# Reading side-chain swaps in a minibinder for a tail fiber assembly protein

The target is a tail fiber assembly protein from a termite gut metagenome.

Target sequence: MKRVQGTEGFAPIECINPQTNKWAARWAEESNEGKTDEDGKPLSGVSYMEETFDHEPTWNEVSERVTEARKEQYQLRSDGLYISVQKYRARDQAEKADNAEAEWLEELQAIELEYPKP

Starting binder: SRERRRREARRLLRELFRAVRREGSQEAANVAIRAHRLIRNTKRYDEAMRLLREALRAAAERAAQ

Structure prediction before any mutation:
């Protein structure tokens, strides 16, 4: 799944290819109002999260896909920091442990915002 | 110092994360994500702080309404 650009009034659930029974779910809409591209030109429309399915999805299925995506990101970005917290506390390095914990929580919060639930 | 700037940028980031949690603003959330990357990936602390201060000011203005 990823955040993509689109138009206002997009369909939250849409069959995008009836021959393959391919469907899209779209959520967490964000207006581009007040945003600019790399050249400084105003952006128009909206962005939203998008995921594709081989059937008409339910919002519970979308939520499960977000949970799975978050789990992958925890493994890549934050679990190592958590291990560092445990290591520093075991060695009585409280200042390093507190800093690693703060960094770990910052990563968790960033992941949650990057992969919003519907 | 560079470390002082890093600490201040991270303090503002945590403050913006809290504001996002309170109000649920997607705009504020996206600034927090961008600022987080500036701090962690590129270490552009002054740019991160500028974005964070602007977003926190905007969040405070929304909260006062």
């Amino acid at each position: 799944m990823k955040r993509v650009q689109g138009t206002e009034g997009f369909a939250p659930i849409e069959c995008i290819n009836p021959q393959t029974n391919k469907w899209a779910a779209r959520w967490a809409e964000e207006s581009n109002e007040g945003k600019t591209d790399e050249d400084g030109k105003p952006l128009s429309g909206v962005s939203y999260m998008e995921e594709t399915f081989d059937h008409e999805p339910t919002w519970n299925e979308v939520s499960e896909r977000v949970t799975e995506a978050r789990k992958e990101q925890y493994q890549l970005r934050s679990d190592g920091l958590y291990i560092s917290v445990q290591k520093y506390r075991a060695r009585d390095q409280a200042e390093k442990a507190d800093n690693a914990e703060a960094e770990w929580l910052e990563e968790l919060q960033a992941i949650e915002l990057e992969y919003p639930k519907p | 110092s560079r470390e002082r700037r890093r600490r201040e940028a991270r303090r503002l980031l945590r403050e913006l994360f809290r504001a996002v949690r309170r109000e649920g603003s997607q705009e504020a959330a996206n600034v927090a994500i961008r600022a987080h990357r500036l701090i962690r990936n590129t270490k552009r602390y002054d740019e991160a702080m500028r974005l964070l201060r602007e977003a926190l000011r905007a969040a405070a203005e929304r909260a006062a309404q």

All structures and effects here come from computation, and none has been measured experimentally.

## Variant 1

Q: The starting binder is the first template, or running best. What do E27S and H36F do to it?

A: The predicted effect is negative, and no reliable binding arrangement emerges. Binder Glu27 has no steady contact, but His36 hydrogen-bonds to target Glu107 and rests against Ala110. Phenylalanine cannot make that bond, which may explain the loss.

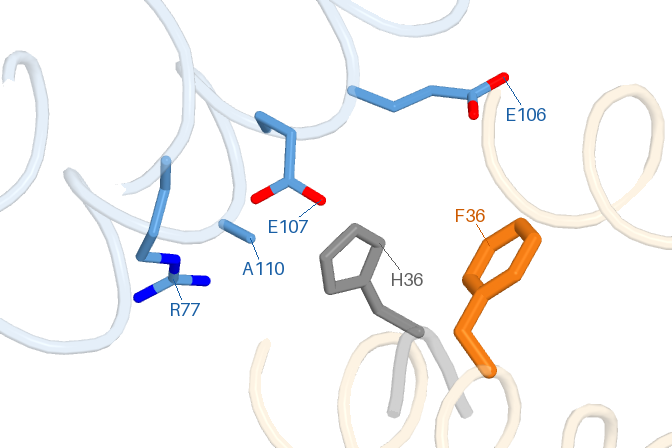
H36F overlaid on the template's pose, with the old side chain gray, the new one orange and target residues, including Glu107 and Ala110, blue. These views use one predicted model apiece and draw its polar contacts as dashes; only those that persist from model to model count as bonds in the text.

## Variant 2

Q: What about E27S with T42L, both in helix 2?

A: The predicted effect is strongly positive, and this becomes the template. Neither position steadily touches the target, before or after. Binder Val20 gains packing against target Leu113 while binder Arg40 loses packing against target Glu107, shifts that hardly explain so large a gain.

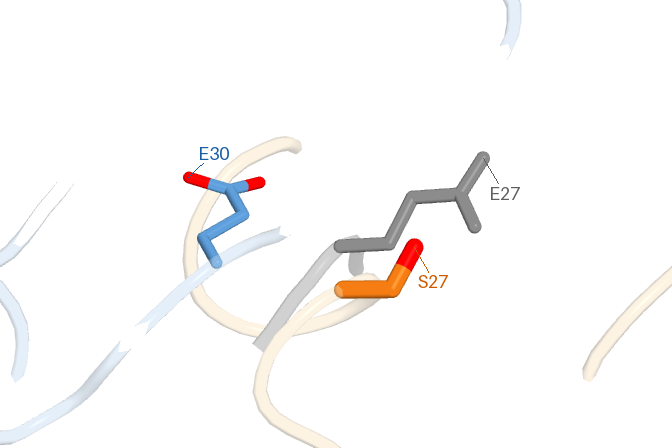
E27S with target Glu30.

## Variant 3

Q: How do R6E and Q26L fare?

A: The variant is predicted to bind more weakly, in a different pose. Binder Arg6 forms a salt bridge with target Glu103, whereas Glu6 sits near the like-charged target Glu95, a likely repulsion. Gln26 lies against target Ala28; Leu26 only grazes target Gln109 and Glu112.

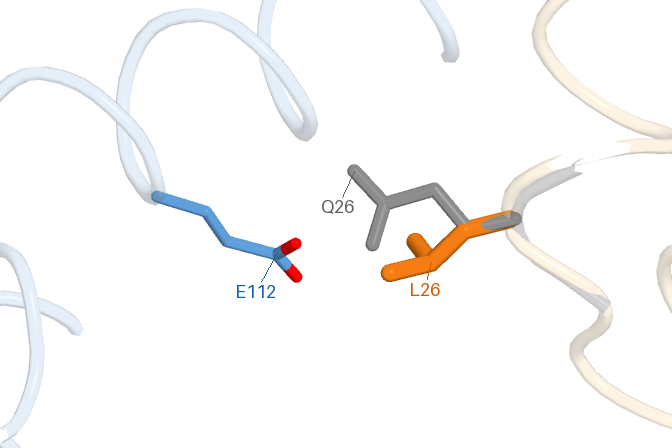
Q26L near target Glu112, with the template overlaid on the variant's pose.

## Variant 4

Q: What follows from R10K and R37P?

A: Predicted binding is much weaker, with no dependable placement. Binder Arg10 engages target Asn99 and Glu106, and Arg37 pairs with target Glu114. Lysine keeps the charge but offers fewer hydrogen bonds, while proline removes a charge and probably disrupts helix 2.

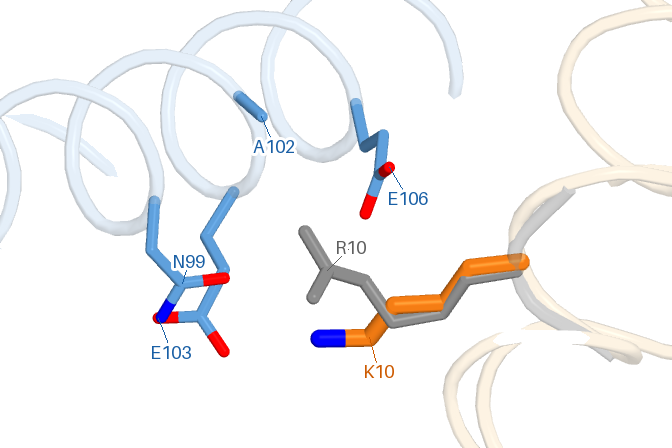
R10K overlaid on the template's pose, near target Asn99 and Glu106.

## Variant 5

Q: What happens with A29V and I33K?

A: The predicted effect is negative. Binder Val29 keeps alanine's contact with target Leu113. Lys33 keeps isoleucine's packing on target Leu113 and Glu114 and pairs with target Glu30, but approaches the positive target Arg3. Binder Arg37 also loses its salt bridge and Val20 its packing, perhaps outweighing the contacts gained elsewhere.

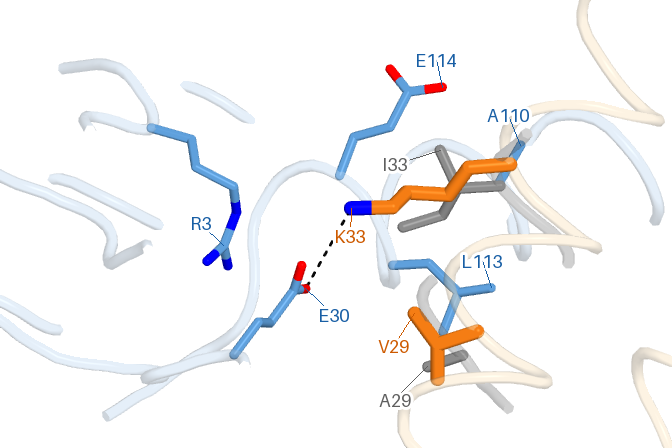
A29V and I33K with target Arg3, Glu30, Leu113 and Glu114.

## Variant 6

Q: How do R21N and N30H compare with the template?

A: The predicted effect is neutral, so the template stays. Binder Asn21 hydrogen-bonds to target Gln109, which Arg21 only brushes. His30 gives up asparagine's hydrogen bond to target Glu30 and leans on target Lys35. Gain and loss may cancel.

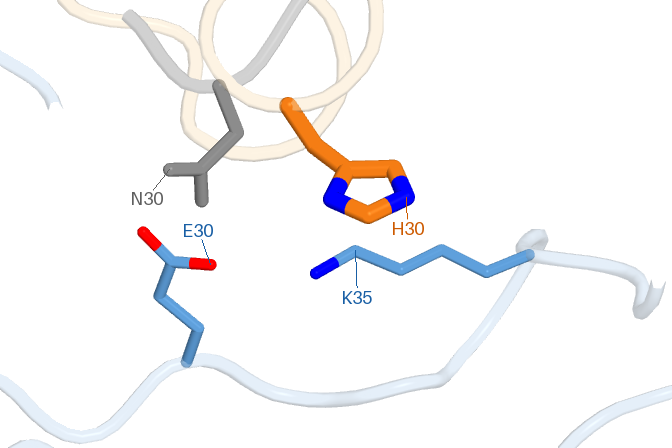
N30H with target Glu30 and Lys35.

## Variant 7

Q: What do F17M and A29L do?

A: The variant is predicted to bind far more weakly and cannot be placed reliably. Binder Phe17 covers target Glu106, Gln109, Ala110 and Leu113, and flexible methionine may replace that flat ring poorly. Leucine could also crowd target Leu113 where binder Ala29 fits.

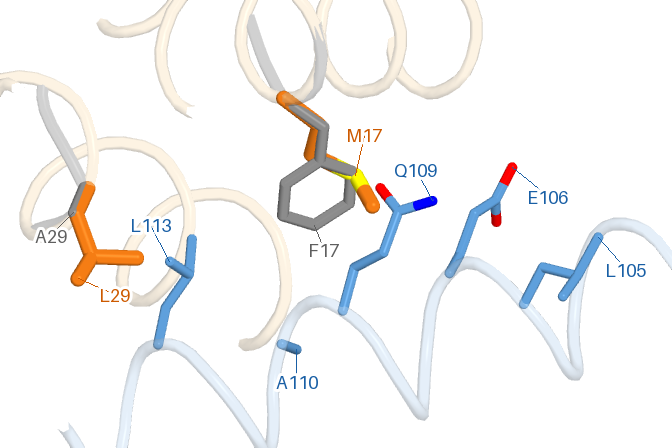
F17M and A29L overlaid on the template's pose, near target Gln109, Ala110 and Leu113.

## Variant 8

Q: What about L16M in helix 1 and A59V in helix 3?

A: The variant is predicted to bind more tightly and becomes the template. Neither position has steady target contacts in either version. Better packing within the binder is possible, but the contacts offer no explanation.

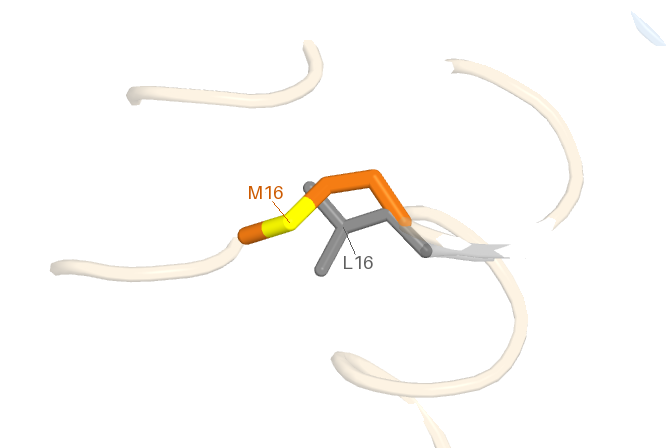
L16M, with no target residue close enough to draw.

## Variant 9

Q: How does H36F fare alongside A58P?

A: The predicted effect is strongly negative, leaving the pose uncertain. Phenylalanine again removes the group through which binder His36 bonds to target Glu107. Binder Ala58 makes no steady target contact, but proline there may destabilize helix 3.

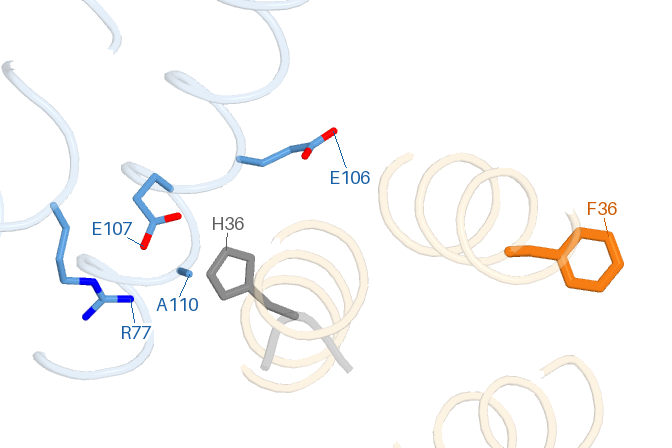
H36F overlaid on the template's pose, near target Glu107 and Ala110.

## Variant 10

Q: What comes of N30S and M49E?

A: The predicted effect is positive, and both swaps enter the template. Binder Ser30 only skims target Glu30, losing asparagine's hydrogen bond, and position 49 in helix 3 stays out of steady contact. That bond appears dispensable, though the contacts leave the gain unexplained.

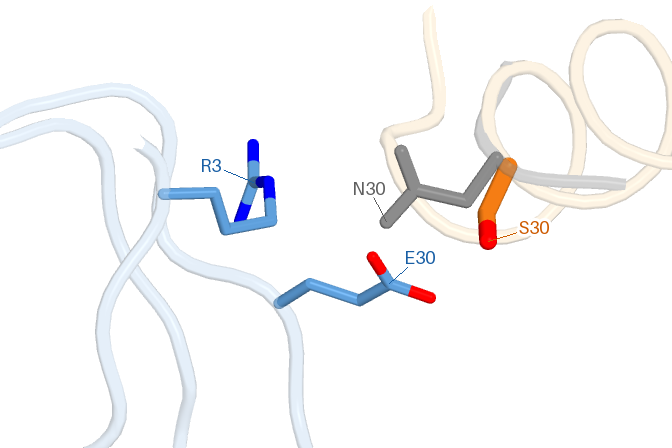
N30S with target Arg3 and Glu30.

## Variant 11

Q: What do R14I and F17V do in helix 1?

A: Predicted binding weakens sharply, with no trustworthy pose. Isoleucine cannot reproduce the salt bridge from binder Arg14 to target Glu106, and valine is probably too short to span the target helix as Phe17 does.

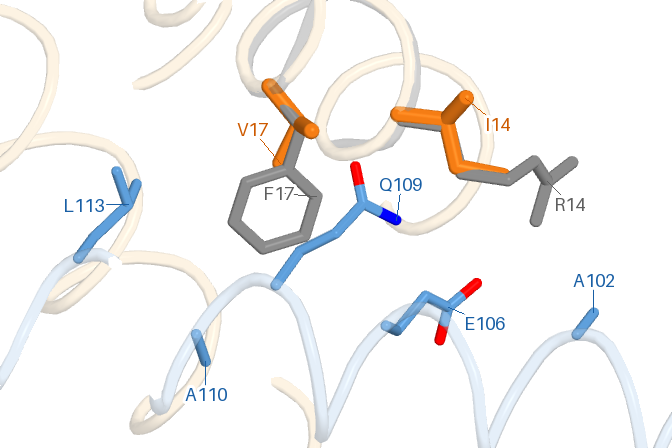
R14I and F17V overlaid on the template's pose, near target Glu106 and Leu113.

## Variant 12

Q: What happens with A29F and R37Y in helix 2?

A: The predicted effect is strongly negative, and the placement is unresolved. A ring may not fit where binder Ala29 meets target Leu113, and tyrosine lacks the charge that pairs Arg37 with target Glu114.

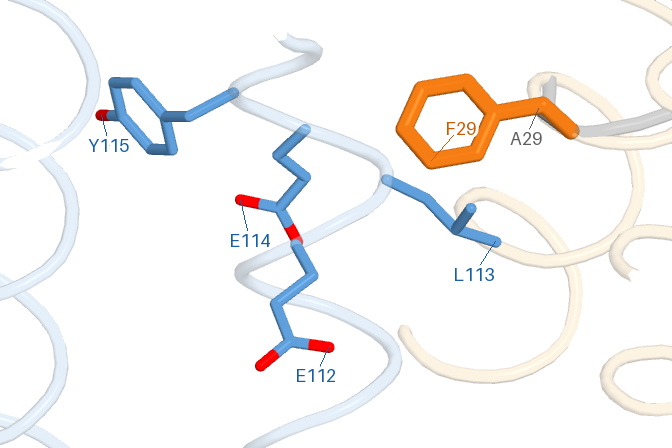
A29F overlaid on the template's pose, near target Leu113 and Glu114.

## Variant 13

Q: How do R6L and I33Y fare?

A: The variant is predicted to bind much more weakly, without a convincing pose. Leucine forfeits binder Arg6's salt bridge to target Glu103. Tyrosine may be too bulky for Ile33's place against target Leu113 and Glu114.

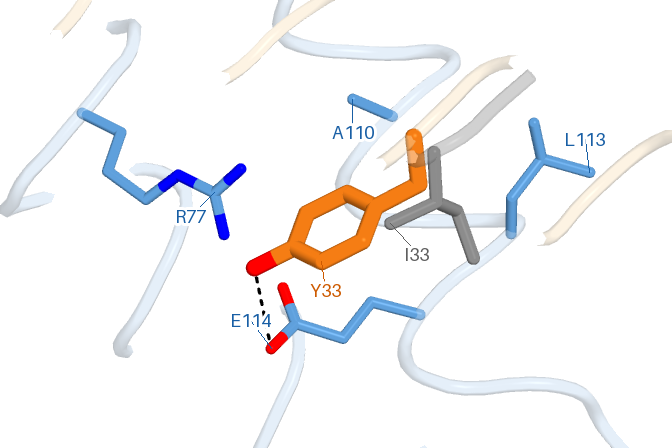
I33Y with target Ala110, Leu113 and Glu114.

## Variant 14

Q: What follows from R10Y and F17H?

A: The predicted effect is strongly negative, and the binder shifts. Its Tyr10 lies against target Asp98 and Asn99, without arginine's hydrogen bond or salt bridge. His17 contacts target Leu105 and Glu106 but leaves Ala110 and Leu113, which probably suit a less polar ring.

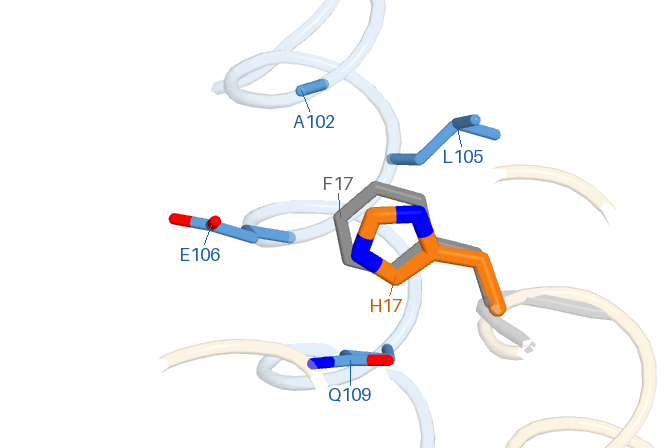
F17H near target Leu105 and Glu106, with the template overlaid on the variant's pose.

## Variant 15

Q: What about R10E and H36Y?

A: Predicted binding is weaker, and the pose changes. Reversing binder Arg10's charge plausibly repels target Glu106; Glu10 instead makes a backbone hydrogen bond with target Gln109. Tyr36 settles against target Leu105, without histidine's bond to target Glu107.

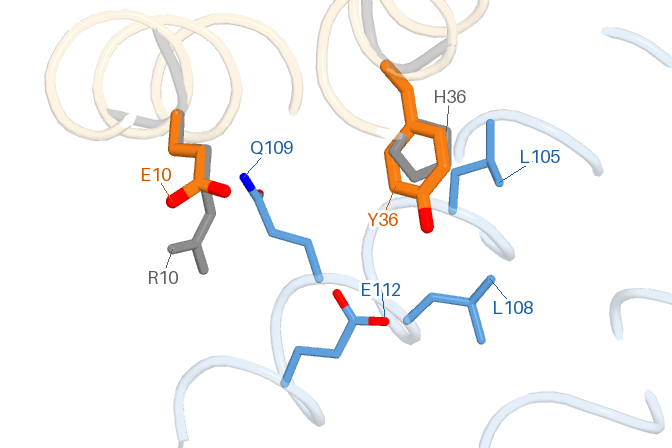
R10E and H36Y near target Leu105 and Gln109, with the template overlaid on the variant's pose.

## Variant 16

Q: What do R6N and I33W do?

A: The predicted effect is strongly negative, with no credible arrangement. Neutral asparagine cannot replace binder Arg6's salt bridge to target Glu103. Tryptophan, like tyrosine, may overfill Ile33's site, although both rings are tested only alongside the loss of Arg6.

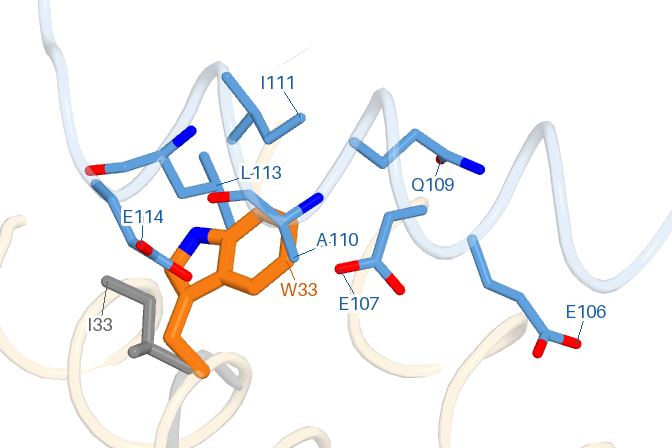
I33W overlaid on the template's pose, near target Ala110, Leu113 and Glu114.

## Variant 17

Q: How do F17L and S30R fare?

A: The variant is predicted to bind far more weakly. Binder Leu17 keeps only target Gln109 among phenylalanine's partners, so hydrophobicity alone seems insufficient. Arg30, unlike serine, forms a salt bridge with target Glu30 but presses against the like-charged target Arg3. Binder Arg21 also loses a hydrogen bond it now makes to target Gln109 in the template.

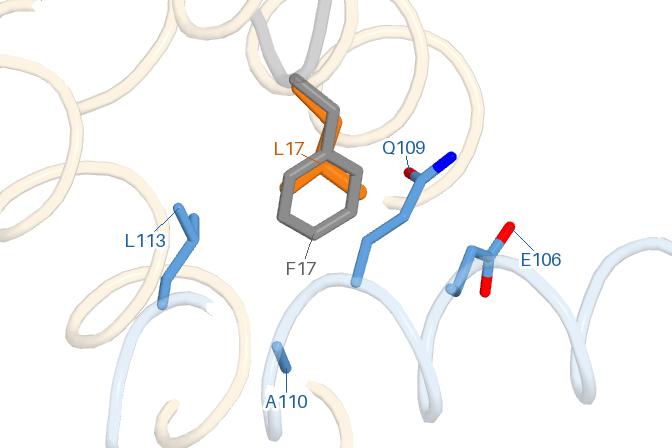
F17L with target Glu106, Gln109, Ala110 and Leu113.

## Variant 18

Q: What comes of R14T and Q26L?

A: The predicted effect is negative. Binder Thr14, short and uncharged, loses arginine's salt bridge to target Glu106. Leu26 still meets the target loop at Ala28 and Glu30 but drops Gln26's contact with Glu29. Either loss could contribute.

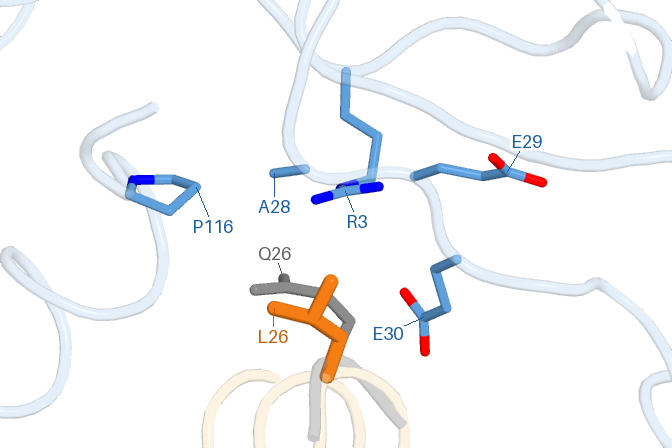
Q26L with target Ala28, Glu29 and Glu30.

## Variant 19

Q: What happens with R10L and Q26R?

A: Predicted binding is much weaker, in another pose. Binder Leu10 merely grazes target Asp98, lacking arginine's bonds to target Asn99 and Glu106. Arg26 leaves the target loop for a backbone hydrogen bond with target Gln109 and a salt bridge with Glu112, which apparently do not compensate.

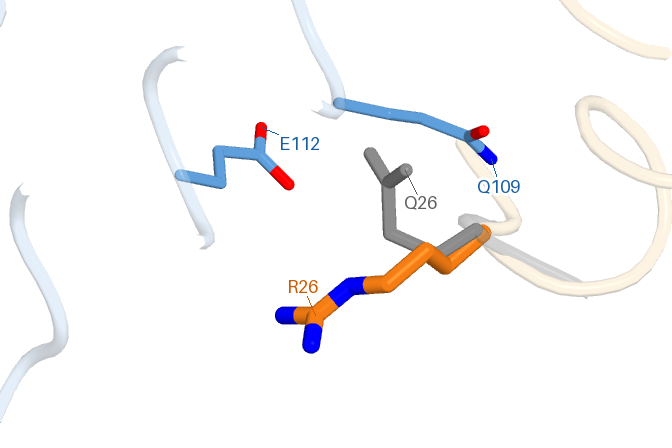
Q26R near target Gln109 and Glu112, with the template overlaid on the variant's pose.

## What this target wants

The best design is variant 10, carrying L16M, E27S, N30S, T42L, M49E and A59V. It is predicted to bind far more tightly than the starting binder, with a confidently modelled interface.

Final binder: SRERRRREARRLLREMFRAVRREGSQSAASVAIRAHRLIRNLKRYDEAERLLREALRAVAERAAQ

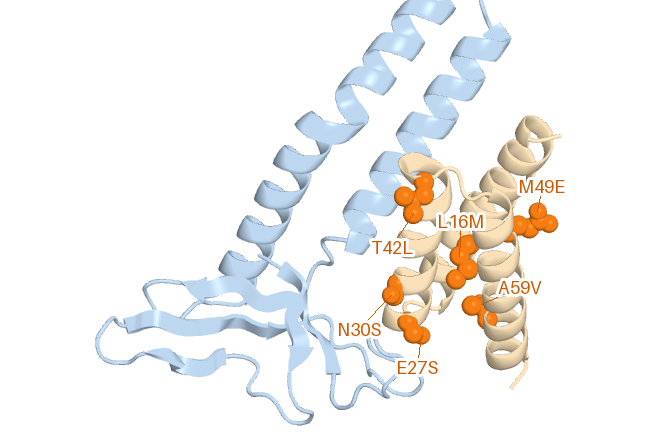
The final complex, with the target pale blue, the binder pale orange and side chains that differ from the start as orange spheres.

The predictions favor a hydrophobic center around target Ala110 and Leu113: binder Phe17's ring, supported by Val20, small Ala29 and branched Ile33. Around it, they favor positive side chains facing the target's glutamates: Arg6 to Glu103, Arg10 and Arg14 to Glu106, Arg37 to Glu114, and Arg40 to Glu103 and Glu107. Binder Arg10, Arg21 and His36 hydrogen-bond to target Asn99, Gln109 and Glu107, respectively, while Gln26 lies along the target loop.

The predictions disfavor replacing Phe17 or His36, removing those arginines' charges, enlarging positions 29 or 33, putting positive charge near target Arg3, and inserting helical prolines. Because swaps come in pairs, each individual role is an inference. The predicted gains all come from keeping the central contacts and changing positions at the edge of the interface or outside it.